Interviewer: The target is RNA 2',3'-cyclic phosphodiesterase from Methylomonas: MKRLFFALWPNQDTRRQCNQLSLKMLGCGKPVAANNLHVTLLFLGLVDAAGQQAVSKAACRIAIEPFCLAFDRVDFWKKPAIVCLRAEQVDRVLSTWVETLTVAALENGIAVDQRPYKPHVTLLRKAKQLPVAEFEPIIWRAEGFCLVESCSTPSGVEYRVLERWGLSA

The starting minibinder is: DREMPREIEEVAEEAEGLYPGDRLARNHLEAIRFLYRRGSPELMGQVLDAAEAHLGKPSAAFRRLRRLIARYQ

The two are predicted to dock like this:
């Protein structure tokens, strides 16, 4: 069993911009490591090899069309205790990817969040308050998505990209 | 999201009740409810086809569900 999720993974410039912003917020929580920054599309939880193969097969059928997300606001979500970037505008391409992946999960008995999808980038964990920080909107260019394993280690969470779908950068 | 019409939900519940213990049939019906709320007609067709393939010979309730969904699309 692997803990899996689908995600947008940042390019080097986007990763640097998000990490630099999080450094302006150090008093409000613990920064997510730069290598762990991402936009979750769909969290699958614990999935066996058959479930992984099924959702990977569905991902292969998704037509890849590039788009951009503008992360233009910061929120504090008290219950999960995170500070995150949010994007108000969601391209129809992105929502179609999430819907297709959600259907694949549901058809294979994988319990997933069925609420309307709202993309975000977690910048801080164990957060205690909304930070005060000025920033230019961070533009996330998406040319595909990936399947990621979440590994818990004594030093924290490590993410391993298992498979990618999309256009080469 | 759009709400499921009462008529469609009743037929979906009837169809689910005809296959007790068939988890794959239940999974397809859950995906159908999700897609109805999203208003995604192309993906809905794919899920309905997959459910029918699993069932082999769909019940009268399932065939009515497909017709109602098509009417409301």
């Amino acid at each position: 069993m692997k803990r899996l999720f689908f995600a947008l993974w940042p390019n080097q410039d986007t990763r640097r911009q998000c990490n630099q912003l999080s450094l302006k917020m150090l008093g409000c929580g613990k920064p997510v490591a730069a290598n762990n920054l991402h936009v979750t599309l769909l969290f699958l939880g614990l999935v066996d090899a058959a479930g992984q193969q099924a959702v990977s097969k569905a991902a292969c059928r998704i037509a890849i069309e590039p788009f951009c997300l503008a992360f233009d606001r910061v929120d504090f979500w008290k219950k999960p205790a995170i500070v995150c970037l949010r994007a108000e505008q969601v391209d129809r391409v992105l929502s179609t990817w999430v819907e297709t992946l959600t259907v694949a999960a549901l058809e294979n008995g994988i319990a997933v969040d069925q609420r309307p999808y709202k993309p975000h980038v977690t910048l801080l964990r164990k957060a205690k308050q909304l930070p005060v920080a000025e920033f230019e909107p961070i533009i996330w260019r998406a040319e595909g998505f990936c399947l990621v394993e979440s590994c818990s280690t004594p030093s924290g969470v490590e993410y391993r990209v298992l498979e990618r779908w999309g256009l080469s950068a | 999201d759009r709400e499921m019409p009462r008529e469609i939900e009743e037929v979906a519940e009837e169809a689910e009740g005809l296959y007790p213990g068939d988890r794959l049939a239940r999974n397809h019906l859950e995906a159908i409810r999700f897609l109805y709320r999203r208003g995604s007609p192309e993906l809905m067709g794919q899920v309905l086809d997959a459910a029918e393939a699993h069932l082999g010979k769909p019940s009268a309730a399932f065939r009515r569900l497909r017709r109602l969904i098509a009417r409301y699309q």

Designer: Every structure and effect described here is a computed prediction, unverified by experiment.

Interviewer: Is Asp1Tyr+Asn27Gln harmful or helpful to the complex?

Designer: Very harmful, by prediction. Tyr1 lies against the target's Pro116, as Asp1 does. In binder helix 2, Asn27 rests on the target's Glu107, while the longer Gln27 also reaches Asn108 and Gly109. More contact need not mean a better fit, though either swap could be responsible.

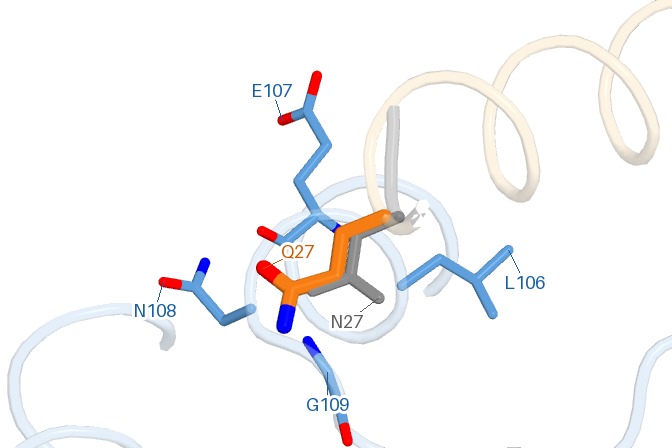
Asn27Gln beside target Leu106, Glu107, Asn108 and Gly109, with the old side chain gray, the new one orange and target residues blue. Here and below, any dashes link polar atoms that lie close in one sampled model; the description keeps to bonds found in a majority of the models.

Interviewer: Should Arg38Met+Leu43Asn be considered a gain-of-binding mutant?

Designer: No, it is predicted to lose heavily, with no reliable placement on the target. Arg38 and Leu43 both lean on the target's Glu99, and Arg38 hydrogen-bonds to the backbone of Gln114 and Arg115. Methionine's side chain cannot make those bonds, and asparagine gives up leucine's greasy surface.

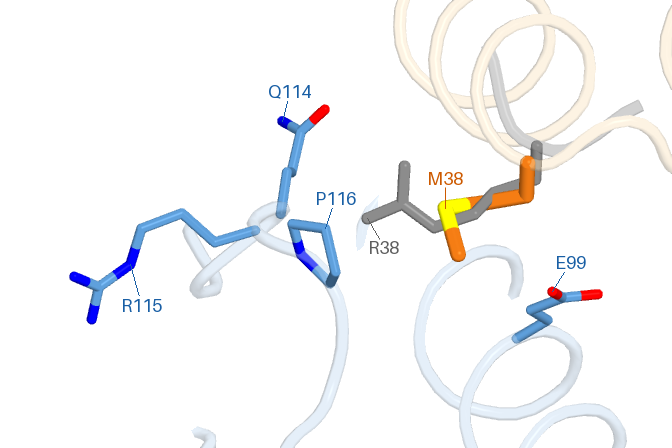
Arg38Met, laid onto the earlier pose, with target Glu99, Gln114, Arg115 and Pro116.

Interviewer: Is Glu30Ser+Ala31Ser an upgrade?

Designer: No, a steep predicted downgrade, and its position is uncertain. Glu30 lies along the target's Leu106 and hydrogen-bonds to Gln114, probably beyond serine's reach. Ala31 grazes the target's Val103, Leu106 and Glu107, a largely nonpolar spot that may not welcome a hydroxyl.

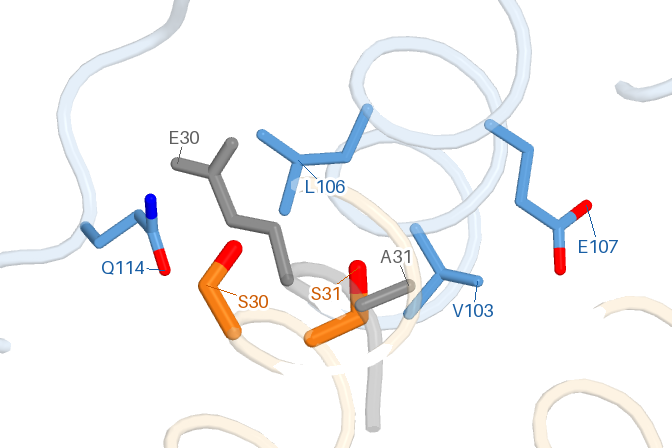
Glu30Ser+Ala31Ser with target Val103, Leu106, Glu107 and Gln114.

Interviewer: What does Ser40Thr+Ala50Leu do to binding strength?

Designer: Predicted strength drops sharply, and no dependable arrangement emerges. Ser40, in a binder loop, skims the target's Arg92 and Glu99, while Ala50, in helix 3, skims Glu107. Both swaps add bulk, so crowding is a possible cause.

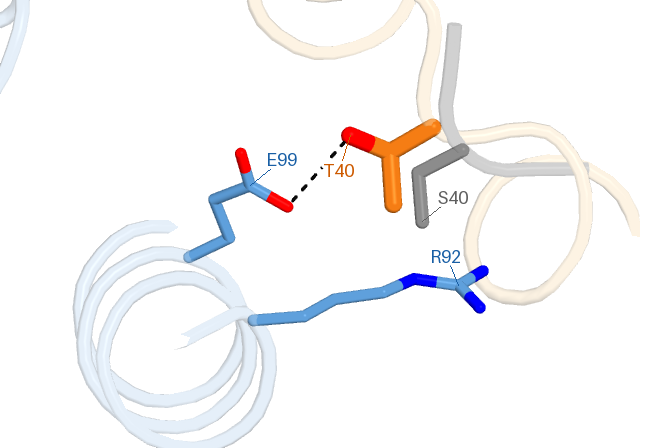
Ser40Thr with target Arg92 and Glu99.

Interviewer: Would Leu24Met+Phe34Leu outcompete the running best?

Designer: No, it is expected to lose badly. Binder position 24 just brushes the target's Glu107 either way. But Phe34 spreads across the target's Glu99, Thr102, Val103, Leu106 and Gln114, whereas Leu34 keeps only Thr102 and Leu106. Losing the broad ring is the likelier cause.

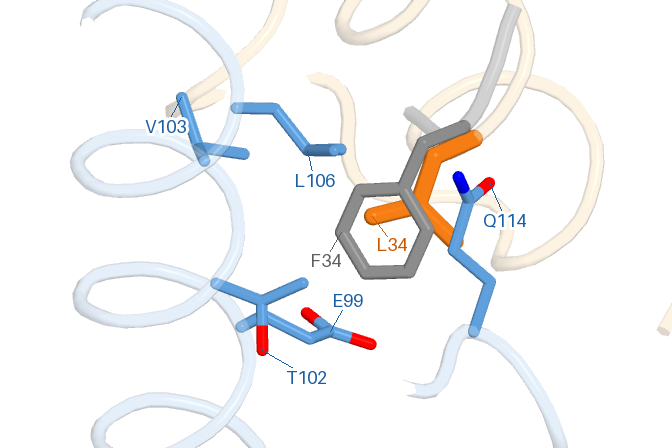
Phe34Leu with target Glu99, Thr102, Val103, Leu106 and Gln114.

Interviewer: Does His28Tyr+Phe34Gly help or harm?

Designer: The model predicts serious harm and cannot settle on a binding mode. His28 hydrogen-bonds to the target's Glu107, a geometry the longer tyrosine may not match. Glycine removes the binder's Phe34 ring altogether and tends to loosen helices.

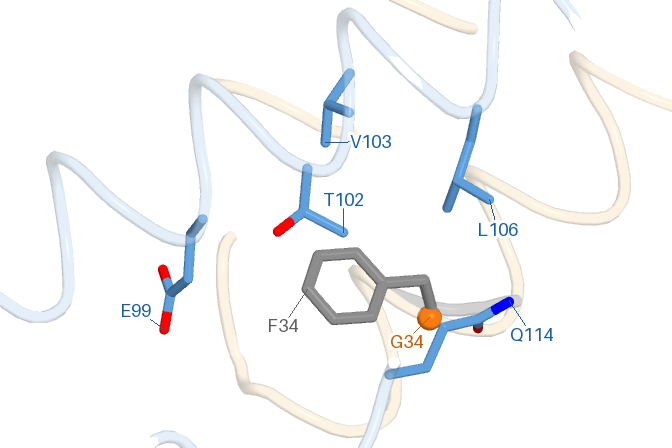
Phe34Gly, laid onto the earlier pose, with target Glu99, Thr102, Val103, Leu106 and Gln114.

Interviewer: Does Leu18Glu+Phe34Tyr gain binding?

Designer: Yes, it is predicted to, and it becomes the running best. Tyr34 covers the same target residues as Phe34, keeping the ring while adding a hydroxyl, though no new hydrogen bond appears. Position 18, in binder helix 1, makes no lasting contact before or after. The contacts don't explain the gain or say which swap earns it.

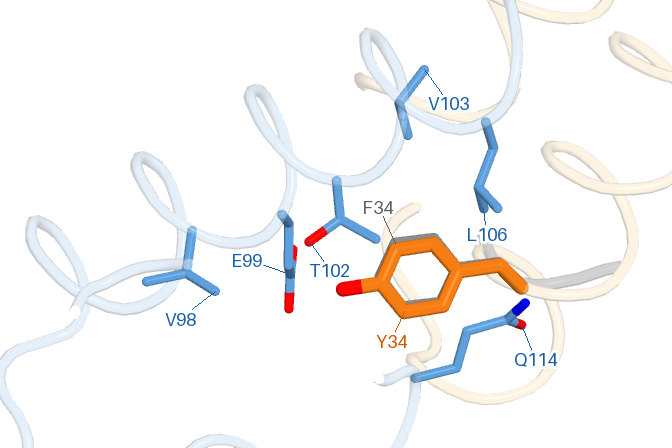
Phe34Tyr with target Val98, Glu99, Thr102, Val103, Leu106 and Gln114.

Interviewer: Is Glu42Leu+His54Asn an upgrade on that?

Designer: No, more of a sidegrade in the model, so neither swap is kept. Both sit in binder helix 3, and neither the old nor the new side chains engage the target steadily.

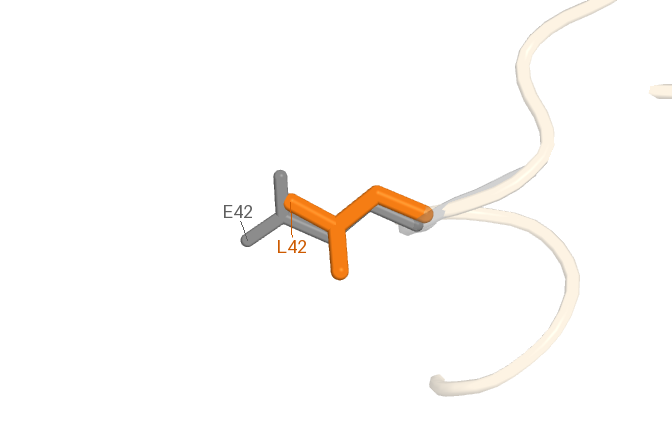
Glu42Leu, with no target residue close enough to draw.

Interviewer: How does Ile8Val+Gln46Arg affect binding strength?

Designer: It falls a long way in the prediction. Unlike Gln46, Arg46 in helix 3 reaches the target, forming a salt bridge with Glu107, while the binder's Asp1 leaves Pro116. Position 8 stays off the interface, but valine might support the binder's fold less well. An attractive new contact doesn't guarantee a better complex.

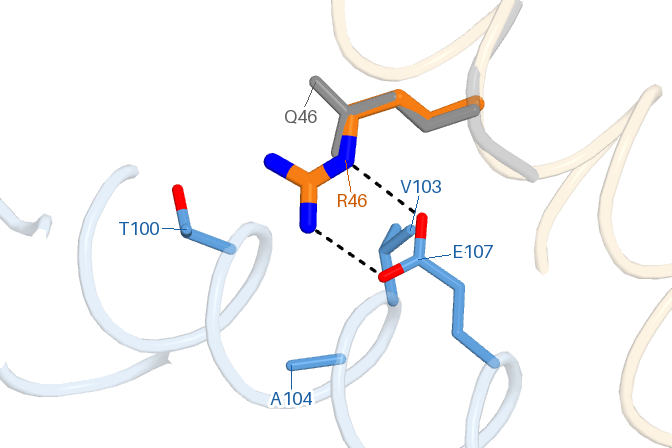
Gln46Arg, with the old binder laid onto the new pose, beside target Thr100, Val103, Ala104 and Glu107.

Interviewer: Would Glu42Leu+Gln46Arg outcompete the running best?

Designer: Yes, it is predicted to, and both swaps carry forward. Neither position holds a steady target contact, so this time Arg46 has no salt bridge. Instead, the binder's Leu43 moves from the target's Glu99 to Thr100, and Val47 meets Glu107. Binder Asp1 lets go of Pro116, and Arg38 of Glu99. Losing an acid and adding a base may help helix 3 settle against this acidic face. Arg46 being tolerated here also casts suspicion on Ile8Val in the previous mutant.

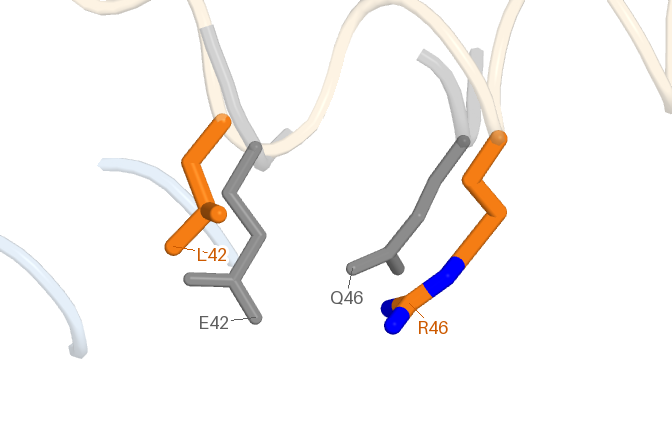
Glu42Leu+Gln46Arg, with no target residue close enough to draw.

Interviewer: Is Pro5Ala+Asp22Ser harmful or helpful?

Designer: Strongly harmful, as modelled. Both are binder loop positions with no persistent target contact, so the interface offers no explanation. Proline and aspartate often shape the starts of helices, and the fold may depend on that.

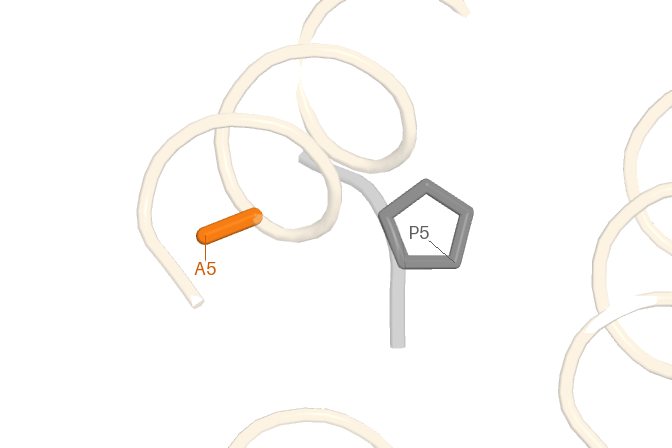
Pro5Ala, with the old binder laid onto the new pose and no target residue close enough to draw.

Interviewer: Is Asn27Glu+Glu30Asn a gain-of-binding mutant?

Designer: No, a large loss is predicted. In the running best, Asn27 hydrogen-bonds to the backbone of the target's Glu107. Glu27 instead sits by Ala111 and Val112, near the like-charged Asp113. Asn30 loses Glu30's hold on the target's Leu106 and only grazes Gln114. The binder shifts, drawing its Arg23 and Leu24 toward the target's loop and parting His28 from Glu107 and Tyr34 from Thr102.

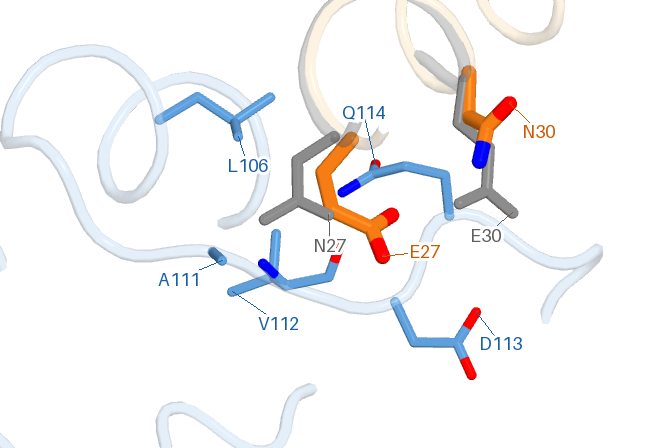
Asn27Glu+Glu30Asn, with the old binder laid onto the new pose, beside target Leu106, Ala111, Val112, Asp113 and Gln114.

Interviewer: Is Asn27Gln+Ala31Ile an upgrade?

Designer: No, a major predicted downgrade. Gln27 loses the backbone hydrogen bond and only skims the target from Leu106 to Gly109. Ile31 presses on Val103, Leu106 and Glu107, which alanine merely brushes. Some contacts return elsewhere, but the binder's His28 loses Glu107 and its Glu30 loses Leu106. The larger side chains may be wedging helix 2 away.

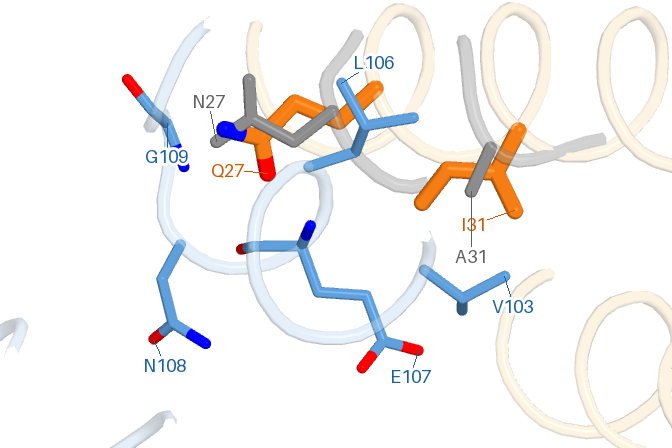
Asn27Gln+Ala31Ile with target Val103, Leu106, Glu107, Asn108 and Gly109.

Interviewer: What is the impact of Ala31Ile+Arg38Ile on binding strength?

Designer: A large computed decrease, without a trustworthy docking position. Arg38, which now rests on the target's Pro116, gives way to a shorter, uncharged side chain. Isoleucine again replaces the binder's Ala31, consistent with limited room there, although neither swap is isolated.

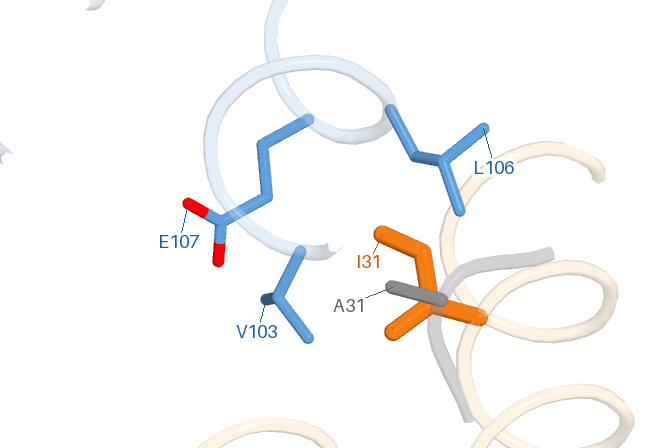
Ala31Ile with target Val103, Leu106 and Glu107.

Interviewer: Would Glu30Asn+Arg38Tyr beat the running best?

Designer: No, it is expected to fall far behind. Asn30 again gives up the target's Leu106 and the bond to Gln114. Tyr38 trades Pro116 for a backbone hydrogen bond with the target's Arg92. The binder slides, bringing its Leu24 onto Gly109 and Ala111, while Asn27 and His28 lose their close fit with Glu107. Both Glu30Asn mutants shift, suggesting that Glu30 helps align helix 2.

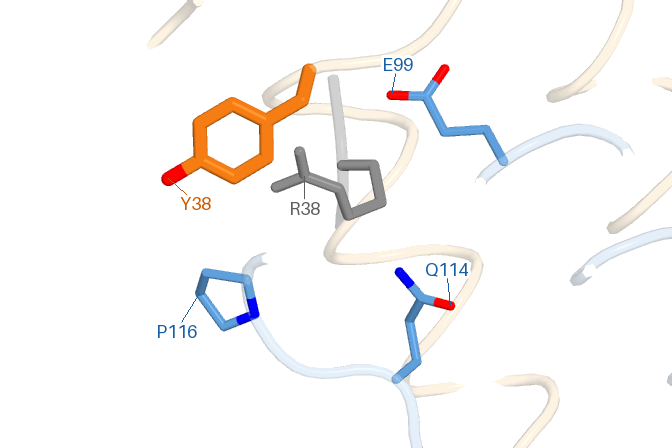
Arg38Tyr with target Glu99, Gln114 and Pro116.

Interviewer: Which design comes out best overall?

Designer: The one with Leu18Glu+Phe34Tyr+Glu42Leu+Gln46Arg, which is predicted to bind better than the start and has a confidently modelled interface: DREMPREIEEVAEEAEGEYPGDRLARNHLEAIRYLYRRGSPLLMGRVLDAAEAHLGKPSAAFRRLRRLIARYQ

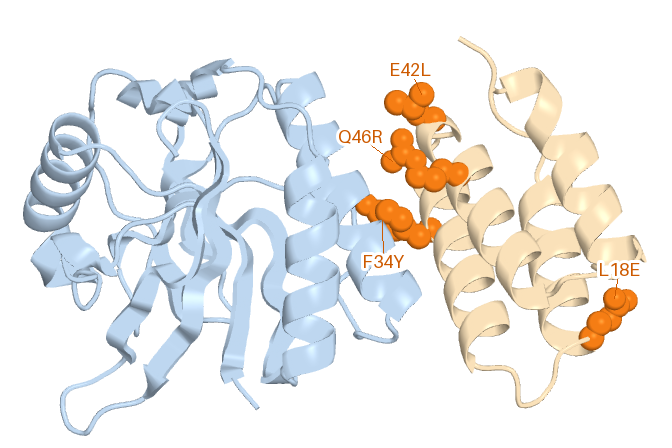
The final complex, with the target pale blue, the binder pale orange and side chains that differ from the start as orange spheres.

Interviewer: What does this target want from a binder?

Designer: The predictions favor an aromatic ring at binder position 34, spanning the target's Glu99, Thr102, Val103, Leu106 and Gln114. Nonpolar Leu35, Leu43 and Val47 cover more of that target helix, around Thr100, Val103 and Glu107. Polar side chains of the right length surround them: binder Asn27 and His28 bond to Glu107, Glu30 and Arg37 to Gln114, and Ser40 to Glu99, while Arg38 lies against Pro116.

Because the swaps come in pairs, individual preferences are inferences. Still, the predictions favor keeping Ala31 small and replacing Glu42 and Gln46 with leucine and arginine together. They argue against removing the ring at 34, lengthening Asn27, shortening Glu30, replacing Arg38, or assuming that residues away from the interface are free to change.